# Fitting a minibinder to Immunity protein 41

The surface this binder covers on Immunity protein 41, from Ruminococcus, is built from helices and the loops beside them. It mixes aromatic and aliphatic side chains with many acidic ones and the occasional positive charge.

Target sequence: MDIEEAKLILSDNFNVKGNTLIGIMHEYSRFPKVEFWQAYESIECLAKNKIFSRELAEQVSYCYHNFLKGCLYHFAGGDEYSLDDMPDNFDAYIERLEYIQLYFFRGFDKELDDDMFELERYG

The starting minibinder, 93 residues long: SDEEDMATAEEIVERLQDLGEKLVGSGGKSSEEVVAIAKAAIKSAADEVPPNEEAEDEVFEAGKDLLRELREHGAITARQKRYLAFPLLAAIN

Structure prediction before any mutation:
């Protein structure tokens, strides 16, 4: 994934387009693993290239906060909201996205490996 | 000096390795007790490692190896491993 592709994914997700992580959770009430990893990898690309701006920070924060809220609403159950395909290890996904958001803001020199999360990409 | 920094890092690495062996070999500790001990050891290692990139890399890798060993031997859960991974990352970066 190149930098321009990463920016497009985050921007489309911020605009709630129907082929994005937040767009699918909002419109189709489903936990979309493929689009989760696309969003994750877009943030990872920006973090590894040390790319930061207020606009990108807003889009990254939007991604994490609305992913977290979608998971929360699923368990709150108050409006009959539920996500199809919610994985048993949804907490690993939340922590994985939290990690990459933190990396984006801090620009870590040392990184956690995929095995630390026990969460396979696109698995 | 770089030589002193690396000697300090090697001492910290050895201490983390010894702790891992102790925690996987001892019965009677709950996973919560193991987590508390490992968290304290990570904090201690981070406080002691010199601000030298190579030294920090070695201690960071040893910290990850500690978490892998504890997980592989069932001393901690996957969730507990992730819980410890964040303080390790934050403390040594």
């Amino acid at each position: 994934m190149d930098i321009e592709e990463a920016k497009l994914i985050l921007s489309d997700n911020f605009n709630v387009k129907g082929n994005t992580l937040i767009g699918i959770m909002h419109e189709y009430s489903r936990f979309p693993k493929v689009e989760f990893w696309q969003a994750y990898e877009s943030i990872e690309c920006l973090a590894k290239n040390k790319i930061f701006s207020r606009e990108l920070a807003e889009q990254v924060s939007y991604c994490y906060h609305n992913f977290l809220k979608g998971c929360l609403y699923h368990f709150a159950g108050g409006d009959e909201y539920s996500l199809d395909d919610m994985p048993d290890n949804f907490d690993a996904y939340i922590e994985r996205l939290e990690y990459i958001q933190l990396y984006f803001f801090r620009g870590f020199d040392k990184e956690l490996d995929d095995d630390m999360f026990e969460l396979e990409r696109y698995g | 000096s770089d030589e002193e920094d690396m000697a300090t890092a090697e001492e910290i690495v050895e201490r983390l390795q010894d702790l891992g062996e102790k925690l996987v070999g001892s019965g009677g500790k709950s996973s919560e007790e193991v987590v508390a001990i490992a968290k304290a050891a990570i904090k201690s290692a981070a406080d002691e490692v010199p601000p030298n990139e190579e030294a920090e890399d070695e201690v960071f890798e040893a910290g990850k190896d500690l978490l892998r060993e504890l997980r592989e031997h069932g001393a901690i859960t996957a969730r507990q491993k992730r819980y410890l991974a964040f303080p390790l990352l934050a403390a040594i970066n």

Binder helix 3 runs along the target from K110 to E118, while helix 4 also reaches the target helix bearing D91, E95 and Y99. Each step makes several swaps in the parent, the best design so far. All structures and outcomes here come from computer modelling rather than measurement.

## The loop around target K110 and its hydrophobic neighbours

Step 1 pairs E53->K in helix 3 with N93->H at the binder's tip, and the result is a poorer predicted binder. N93 rests against target F108 and K110 and hydrogen-bonds to the backbone of D109 and K110, whereas histidine only grazes R106 and K110. The new K53 forms a salt bridge with target D109, apparently too little to make up for that lost grip.

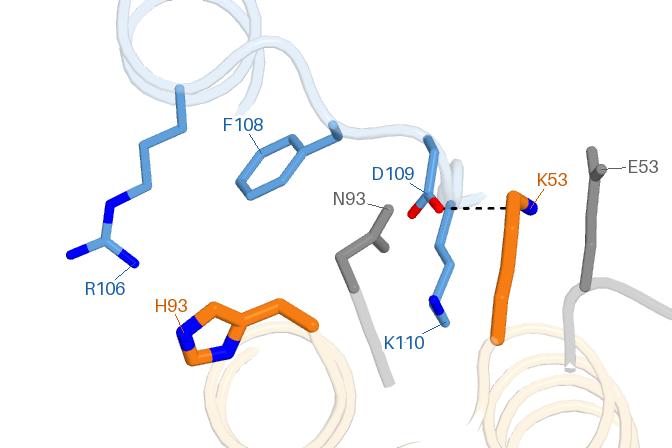
N93->H and E53->K, with old side chains in gray, new ones in orange, and target R106, F108, D109 and K110 in blue. Throughout, dashed lines are the polar contacts of just the one model drawn; the description keeps to bonds found in a majority of the models.

Step 2 makes F60->E in helix 3, with A85->F and L89->H in helix 4. The modelled interface deteriorates sharply. In the parent, F60 lies against target K110 and E111, A85 meets L112, and L89 nestles among Y99, F108 and L112. The variant cannot be placed reliably, so its contacts are unknown. Crowding and added polarity at a greasy patch are plausible causes.

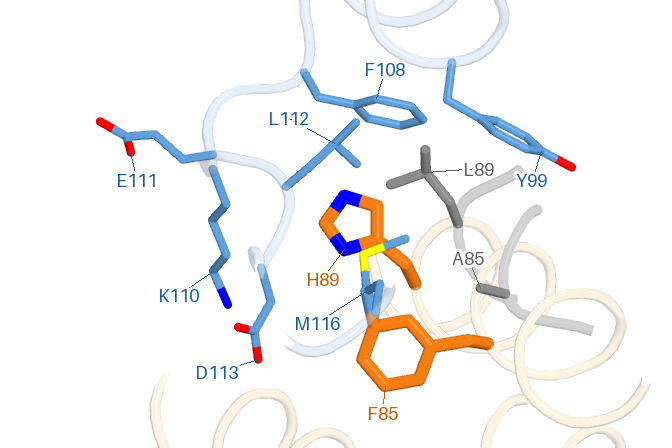
L89->H and A85->F near target Y99, F108, L112 and M116.

Step 3, combining D57->E, A78->L and L89->K, is computed to be strongly unfavorable. Again no trustworthy bound arrangement emerges. Glutamate preserves the charge that D57 offers target K110, and A78 only skims target E118 to begin with. The likeliest culprit is lysine at 89, which would bring a charge into the target's hydrophobic cluster, though it is not tested alone.

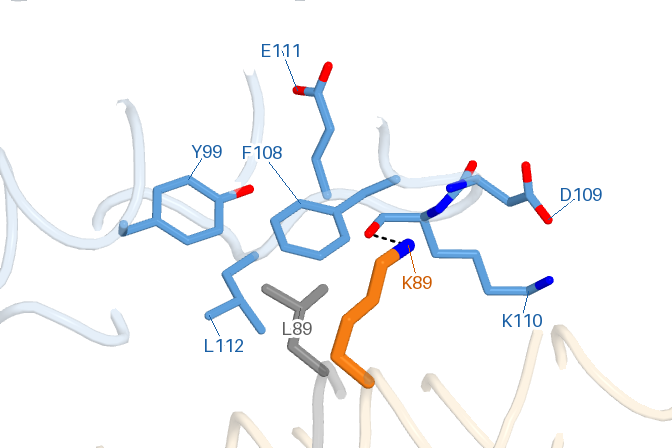
L89->K with target Y99, F108 and L112.

Step 4 brings G28->D, E56->Q and L89->V, and predicted binding is essentially unchanged. Valine keeps leucine's contacts with target Y99, F108 and L112, suggesting that a smaller hydrophobe can serve here. Q56 gives up the salt bridge to target K110, and loop position 28 is off the interface. Elsewhere, binder F60 gains contact with target L112, and the backbone of A90 hydrogen-bonds to target R106. The parent stays.

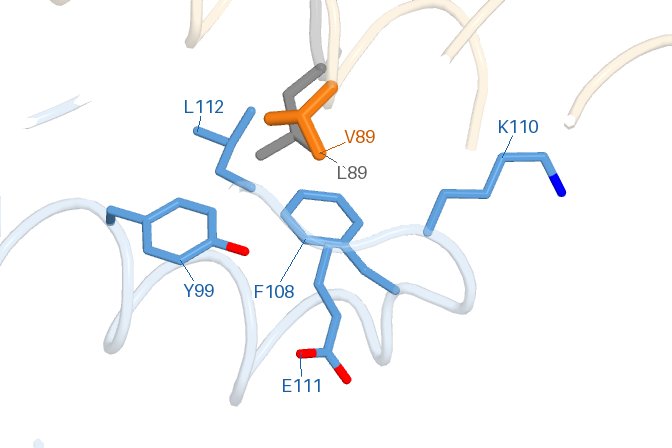
L89->V beside target Y99, F108 and L112.

## Helix 4 opposite target D91 and E95

With E53->D, R79->V and F86->Y, step 5 is predicted to bind more weakly. Valine cannot replace the salt bridge from R79 to target D91, and D53 loses a faint touch on target K110. Tyrosine at 86 keeps target Y99 and F117, trades E98 for L112, and hydrogen-bonds to the backbone of E95. The cost could lie in the missing arginine or in accommodating the ring's hydroxyl.

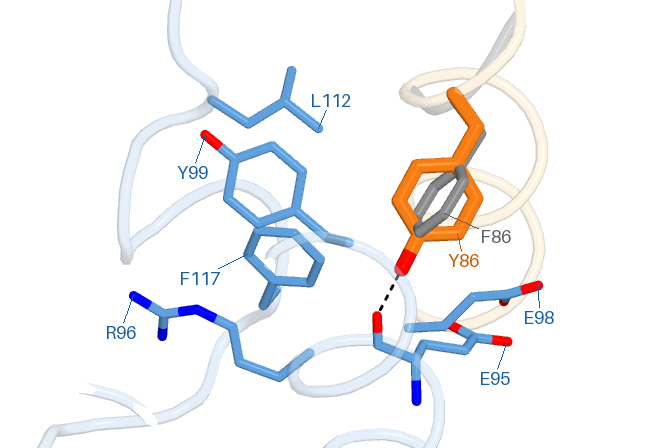
F86->Y among target E95, E98, Y99, L112 and F117.

Step 6 tries R79->G and R82->M, and the modelled interface deteriorates. Methionine still lies against target E95 and F117, but the arginines' salt bridges to D91 and E95 vanish, along with contact to A92. Among other shifts, binder R71 and K81 lose their packing against target E118. Removing both positive charges from this acidic surface may be costly, and glycine may also loosen helix 4.

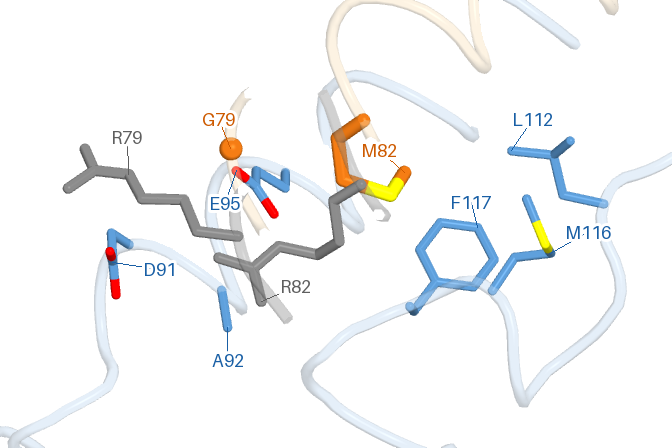
R82->M and R79->G facing target D91, A92, E95 and F117.

## Around target E118

Step 7 changes helix 3 with E53->A, D57->N and R71->M, giving a much poorer predicted binder. Methionine still reaches target E118 but cannot pair with its charge as arginine does. N57 likewise loses the salt bridge to target K110, and A53 no longer brushes that lysine. Charge pairing disappears at both ends of the helix, so the blame cannot be assigned to either.

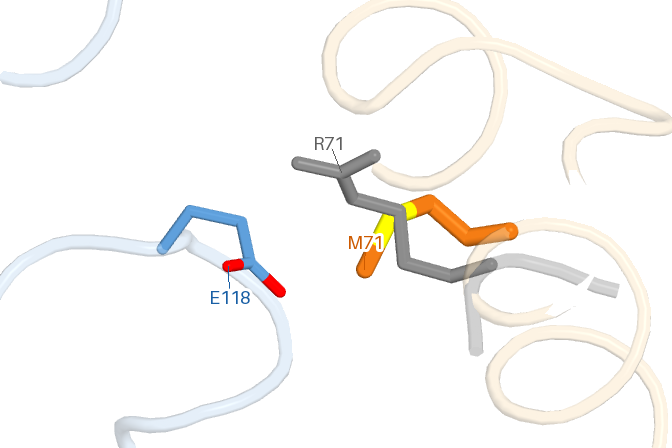
R71->M next to target E118.

In step 8, E11->K, E54->K and K81->M are computed to be highly unfavorable. Positions 11 and 54 make no lasting contact. K81, in helix 4, forms a salt bridge with target E118, hydrogen-bonds to the backbone of D115, and lies along M116 and E118. Methionine keeps only M116, and binder R71 lets go of E118 as well. This acidic corner appears to need the lysine's charged tip.

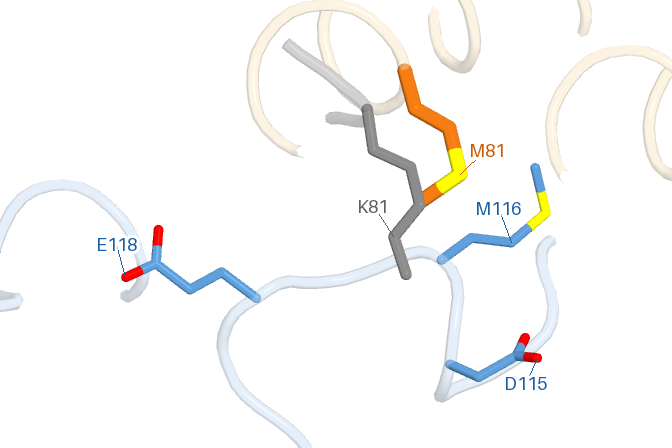
K81->M with target D115, M116 and E118.

## The flanks, from target K110 to E118

Step 9 combines A40->E, E56->Q and I92->F, and the modelled interface improves. The contacts do not readily explain why. E40, in helix 2, is off the interface, Q56 loses its salt bridge to target K110, and F92 touches that lysine less than isoleucine does. The visible gain is indirect, with binder F86 now reaching target L102. All three swaps carry forward in the new parent.

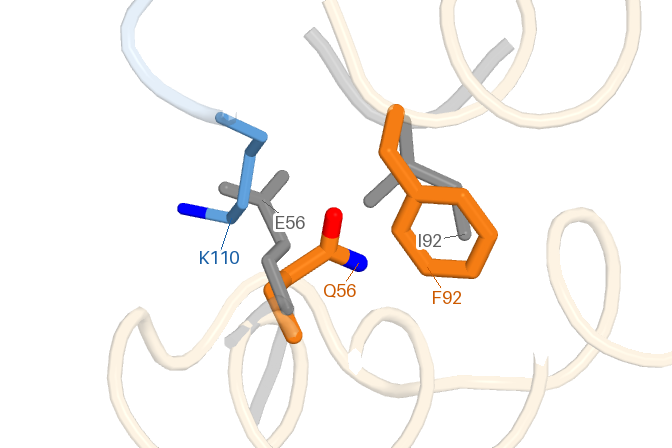
I92->F and E56->Q around target K110.

Step 10 makes Q56->E, R71->Y and R79->M, and the design is predicted to bind far more weakly. Tyrosine leans on target E118 without arginine's salt bridge, and M79 loses the bridge to target D91. Restoring glutamate at 56 does not restore its pairing with target K110. Binder L67 and F92 gain packing against target M116 and K110, respectively, seemingly a poor exchange for the lost charges.

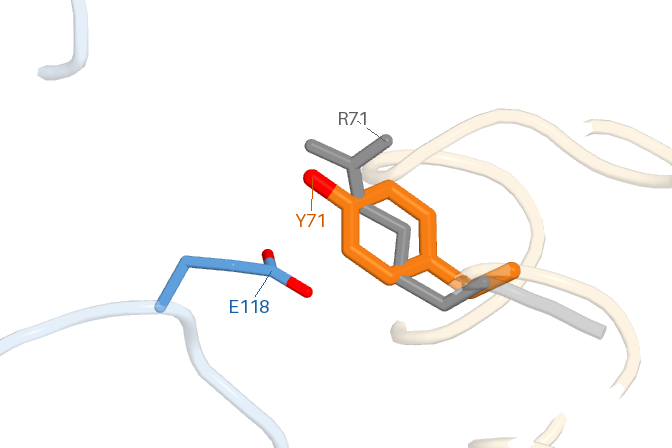
R71->Y alongside target E118.

F60->V and R71->M, both in helix 3, make step 11 a far poorer predicted binder. The phenyl ring covers target K110 and E111, while the shorter valine scarcely reaches K110. M71 again touches target E118 with no charge to offer. Helix 4 is affected too: although K81 gains a salt bridge to target D115, A85 loses L112, and F86 loses E95 and F117. Either swap, or both, could be responsible.

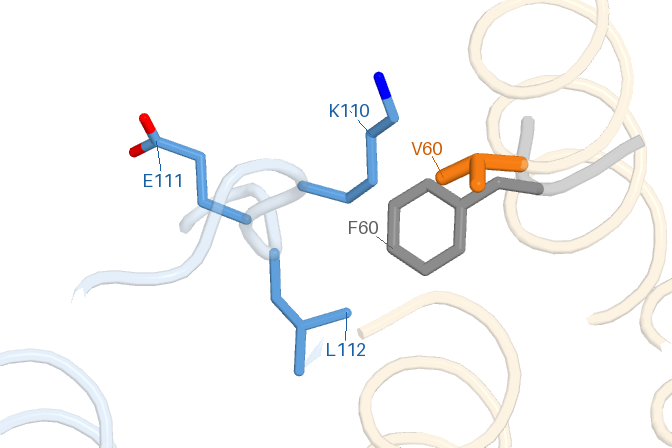
F60->V near target K110, E111 and L112.

Step 12 pairs D57->E with R82->M, and the modelled interface holds about level, leaving the parent in place. E57 maintains the salt bridge to target K110. M82 keeps contact with target E95 and F117 but loses arginine's salt bridges, and binder R79 also parts from target D91. These charge pairs thus look dispensable here, hinting that step 6 suffers from its glycine or from losing both arginines together.

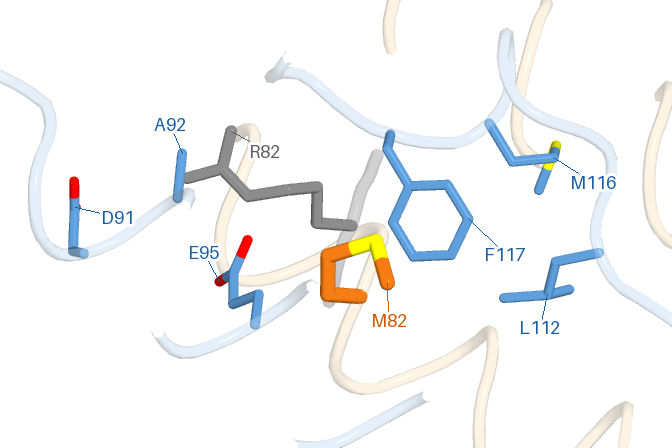
R82->M opposite target D91, A92, E95 and F117.

## The outer surface and the contact face of helix 4

Step 13 introduces E11->A in helix 1 and Q80->E in helix 4, and the design is predicted to bind more tightly. Neither position keeps a consistent contact with the target before or after, so contacts offer no explanation. Alanine's preference for helices or a change in the binder's internal charge pairing might contribute. Both swaps join the parent.

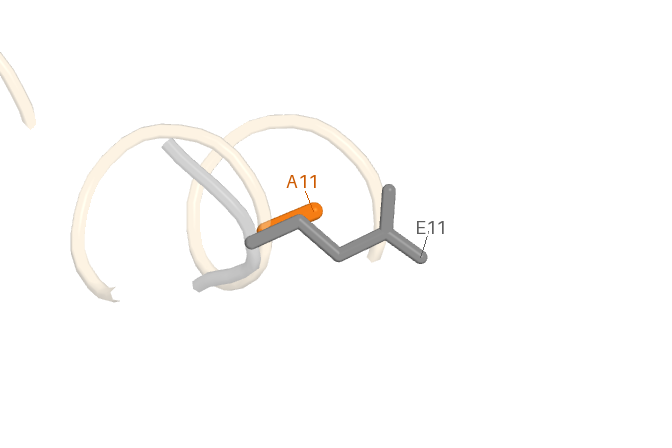
E11->A, with no target residue near enough to draw.

Step 14 applies K29->L, D57->S and K81->M, and the modelled interface deteriorates badly. Loop position 29 does not engage the target, while S57 gives up the salt bridge to target K110. M81 stays against target M116 and E118 but loses the salt bridge to E118 and the hydrogen bond to the D115 backbone. Packing alone, it seems, does not replace what lysine provides.

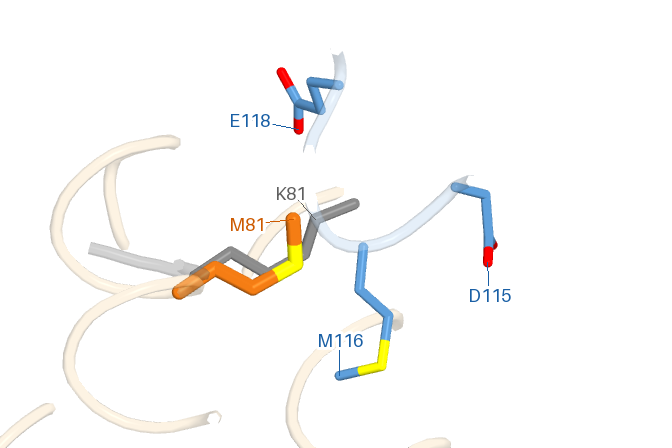
K81->M beside target D115, M116 and E118.

Step 15, with E32->D, P51->E and K81->M, is computed to be strongly unfavorable. Positions 32 and 51 lie outside the interface. M81 retains only target M116, and binder R71 loses target E118, although binder R82 picks up a salt bridge to it. K81->M has now accompanied a large predicted loss with three different sets of partners, which makes it the probable cause.

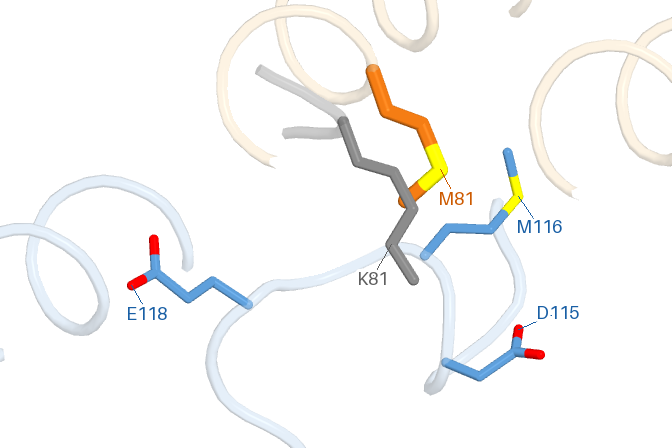
K81->M and the target's D115, M116 and E118.

Step 16 brings L67->A, A85->Q and L89->K, yielding a much poorer predicted binder. No dependable complex is available to inspect. In the parent, L67 only brushes target M116, but A85 sits against L112, and L89 against Y99, F108 and L112. As in steps 2 and 3, bulkier or more polar side chains probably fit badly on this hydrophobic patch.

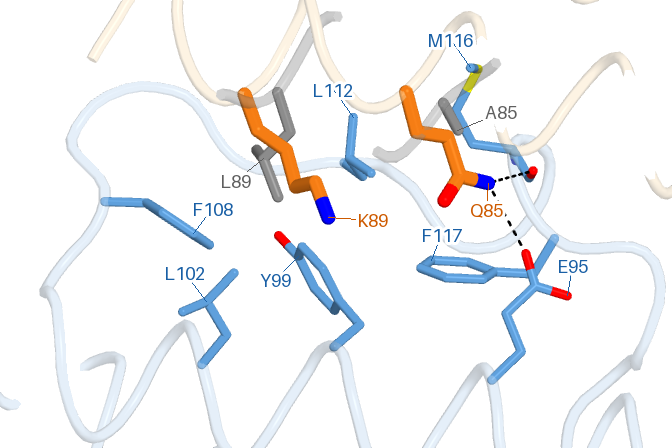
L89->K and A85->Q among target Y99, L102, F108, L112 and F117.

## Helix 3 beside target K110

Step 17 combines E32->D in helix 2 with D57->S, and the pair is computed to be roughly neutral. Position 32 stays clear of the target. Serine, short and uncharged, keeps only a glancing contact with target K110 in place of the salt bridge. That bridge appears to matter little, which strengthens the case against K81->M in step 14. The parent is retained.

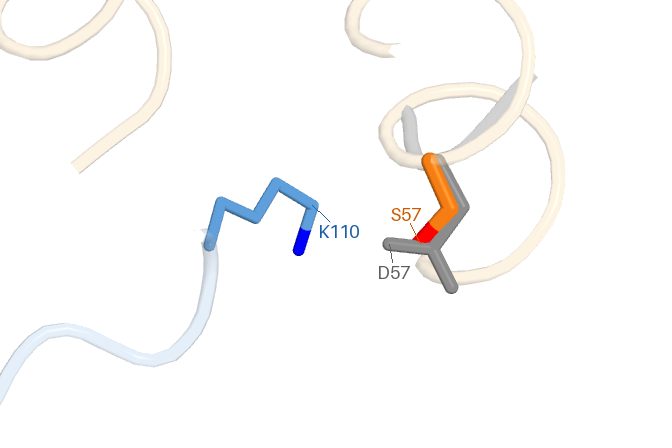
D57->S next to target K110.

With S44->D and D57->S, step 18 leaves predicted binding about where it is, and neither swap is kept. Position 44, in helix 2, does not engage the target, and S57 again forfeits the pairing with target K110. A surface salt bridge often adds little, because water accommodates the separate charges well, and that may be the case here.

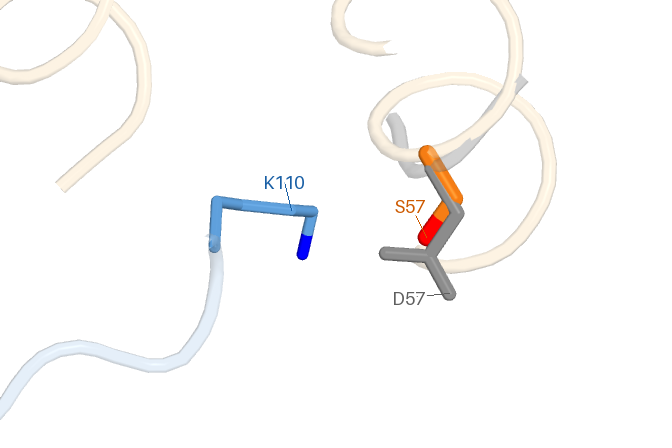
D57->S facing the target's K110.

## What this target wants from a binder

The best design comes from step 13. It carries E11->A, A40->E, E56->Q, Q80->E and I92->F, has a confidently modelled interface, and is predicted to bind more tightly than the start.

Its sequence: SDEEDMATAEAIVERLQDLGEKLVGSGGKSSEEVVAIAKEAIKSAADEVPPNEEAQDEVFEAGKDLLRELREHGAITAREKRYLAFPLLAAFN

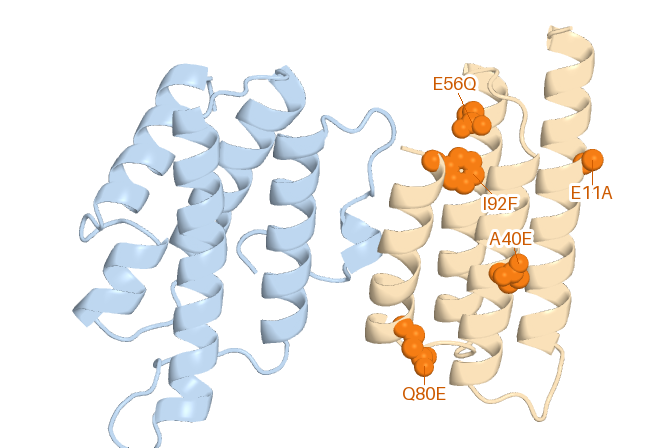
The whole final complex, with the target in pale blue, the binder in pale orange, and side chains that differ from the start as orange spheres.

The predictions favor a hydrophobic centre on helix 4: leucine or valine at 89 against target Y99, F108 and L112, a small alanine at 85, and phenylalanine at 86 against target Y99, L102 and F117. Variants with lysine or histidine at 89, or larger residues at 85, fare badly. Along the target's K110 loop, they favor keeping the ring of binder F60 and the hydrogen bonds from N93 to the target backbone, though neither is tested alone.

At the target's acidic D113, D115 and E118, the predictions favor positive charge. The evidence is strongest for binder K81 and R71, where every variant with an uncharged replacement falls far behind. K64 and R68 also form salt bridges there but are never varied.

There is more freedom at binder 56, 57 and 82, each of which can give up its charge pairing in a design with no clear predicted loss. R79 is safer kept, since every variant replacing it does worse, albeit alongside other swaps. The computed gains come from the rim and outer surface, in designs that leave the hydrophobic centre and the positive charges facing target E118 intact.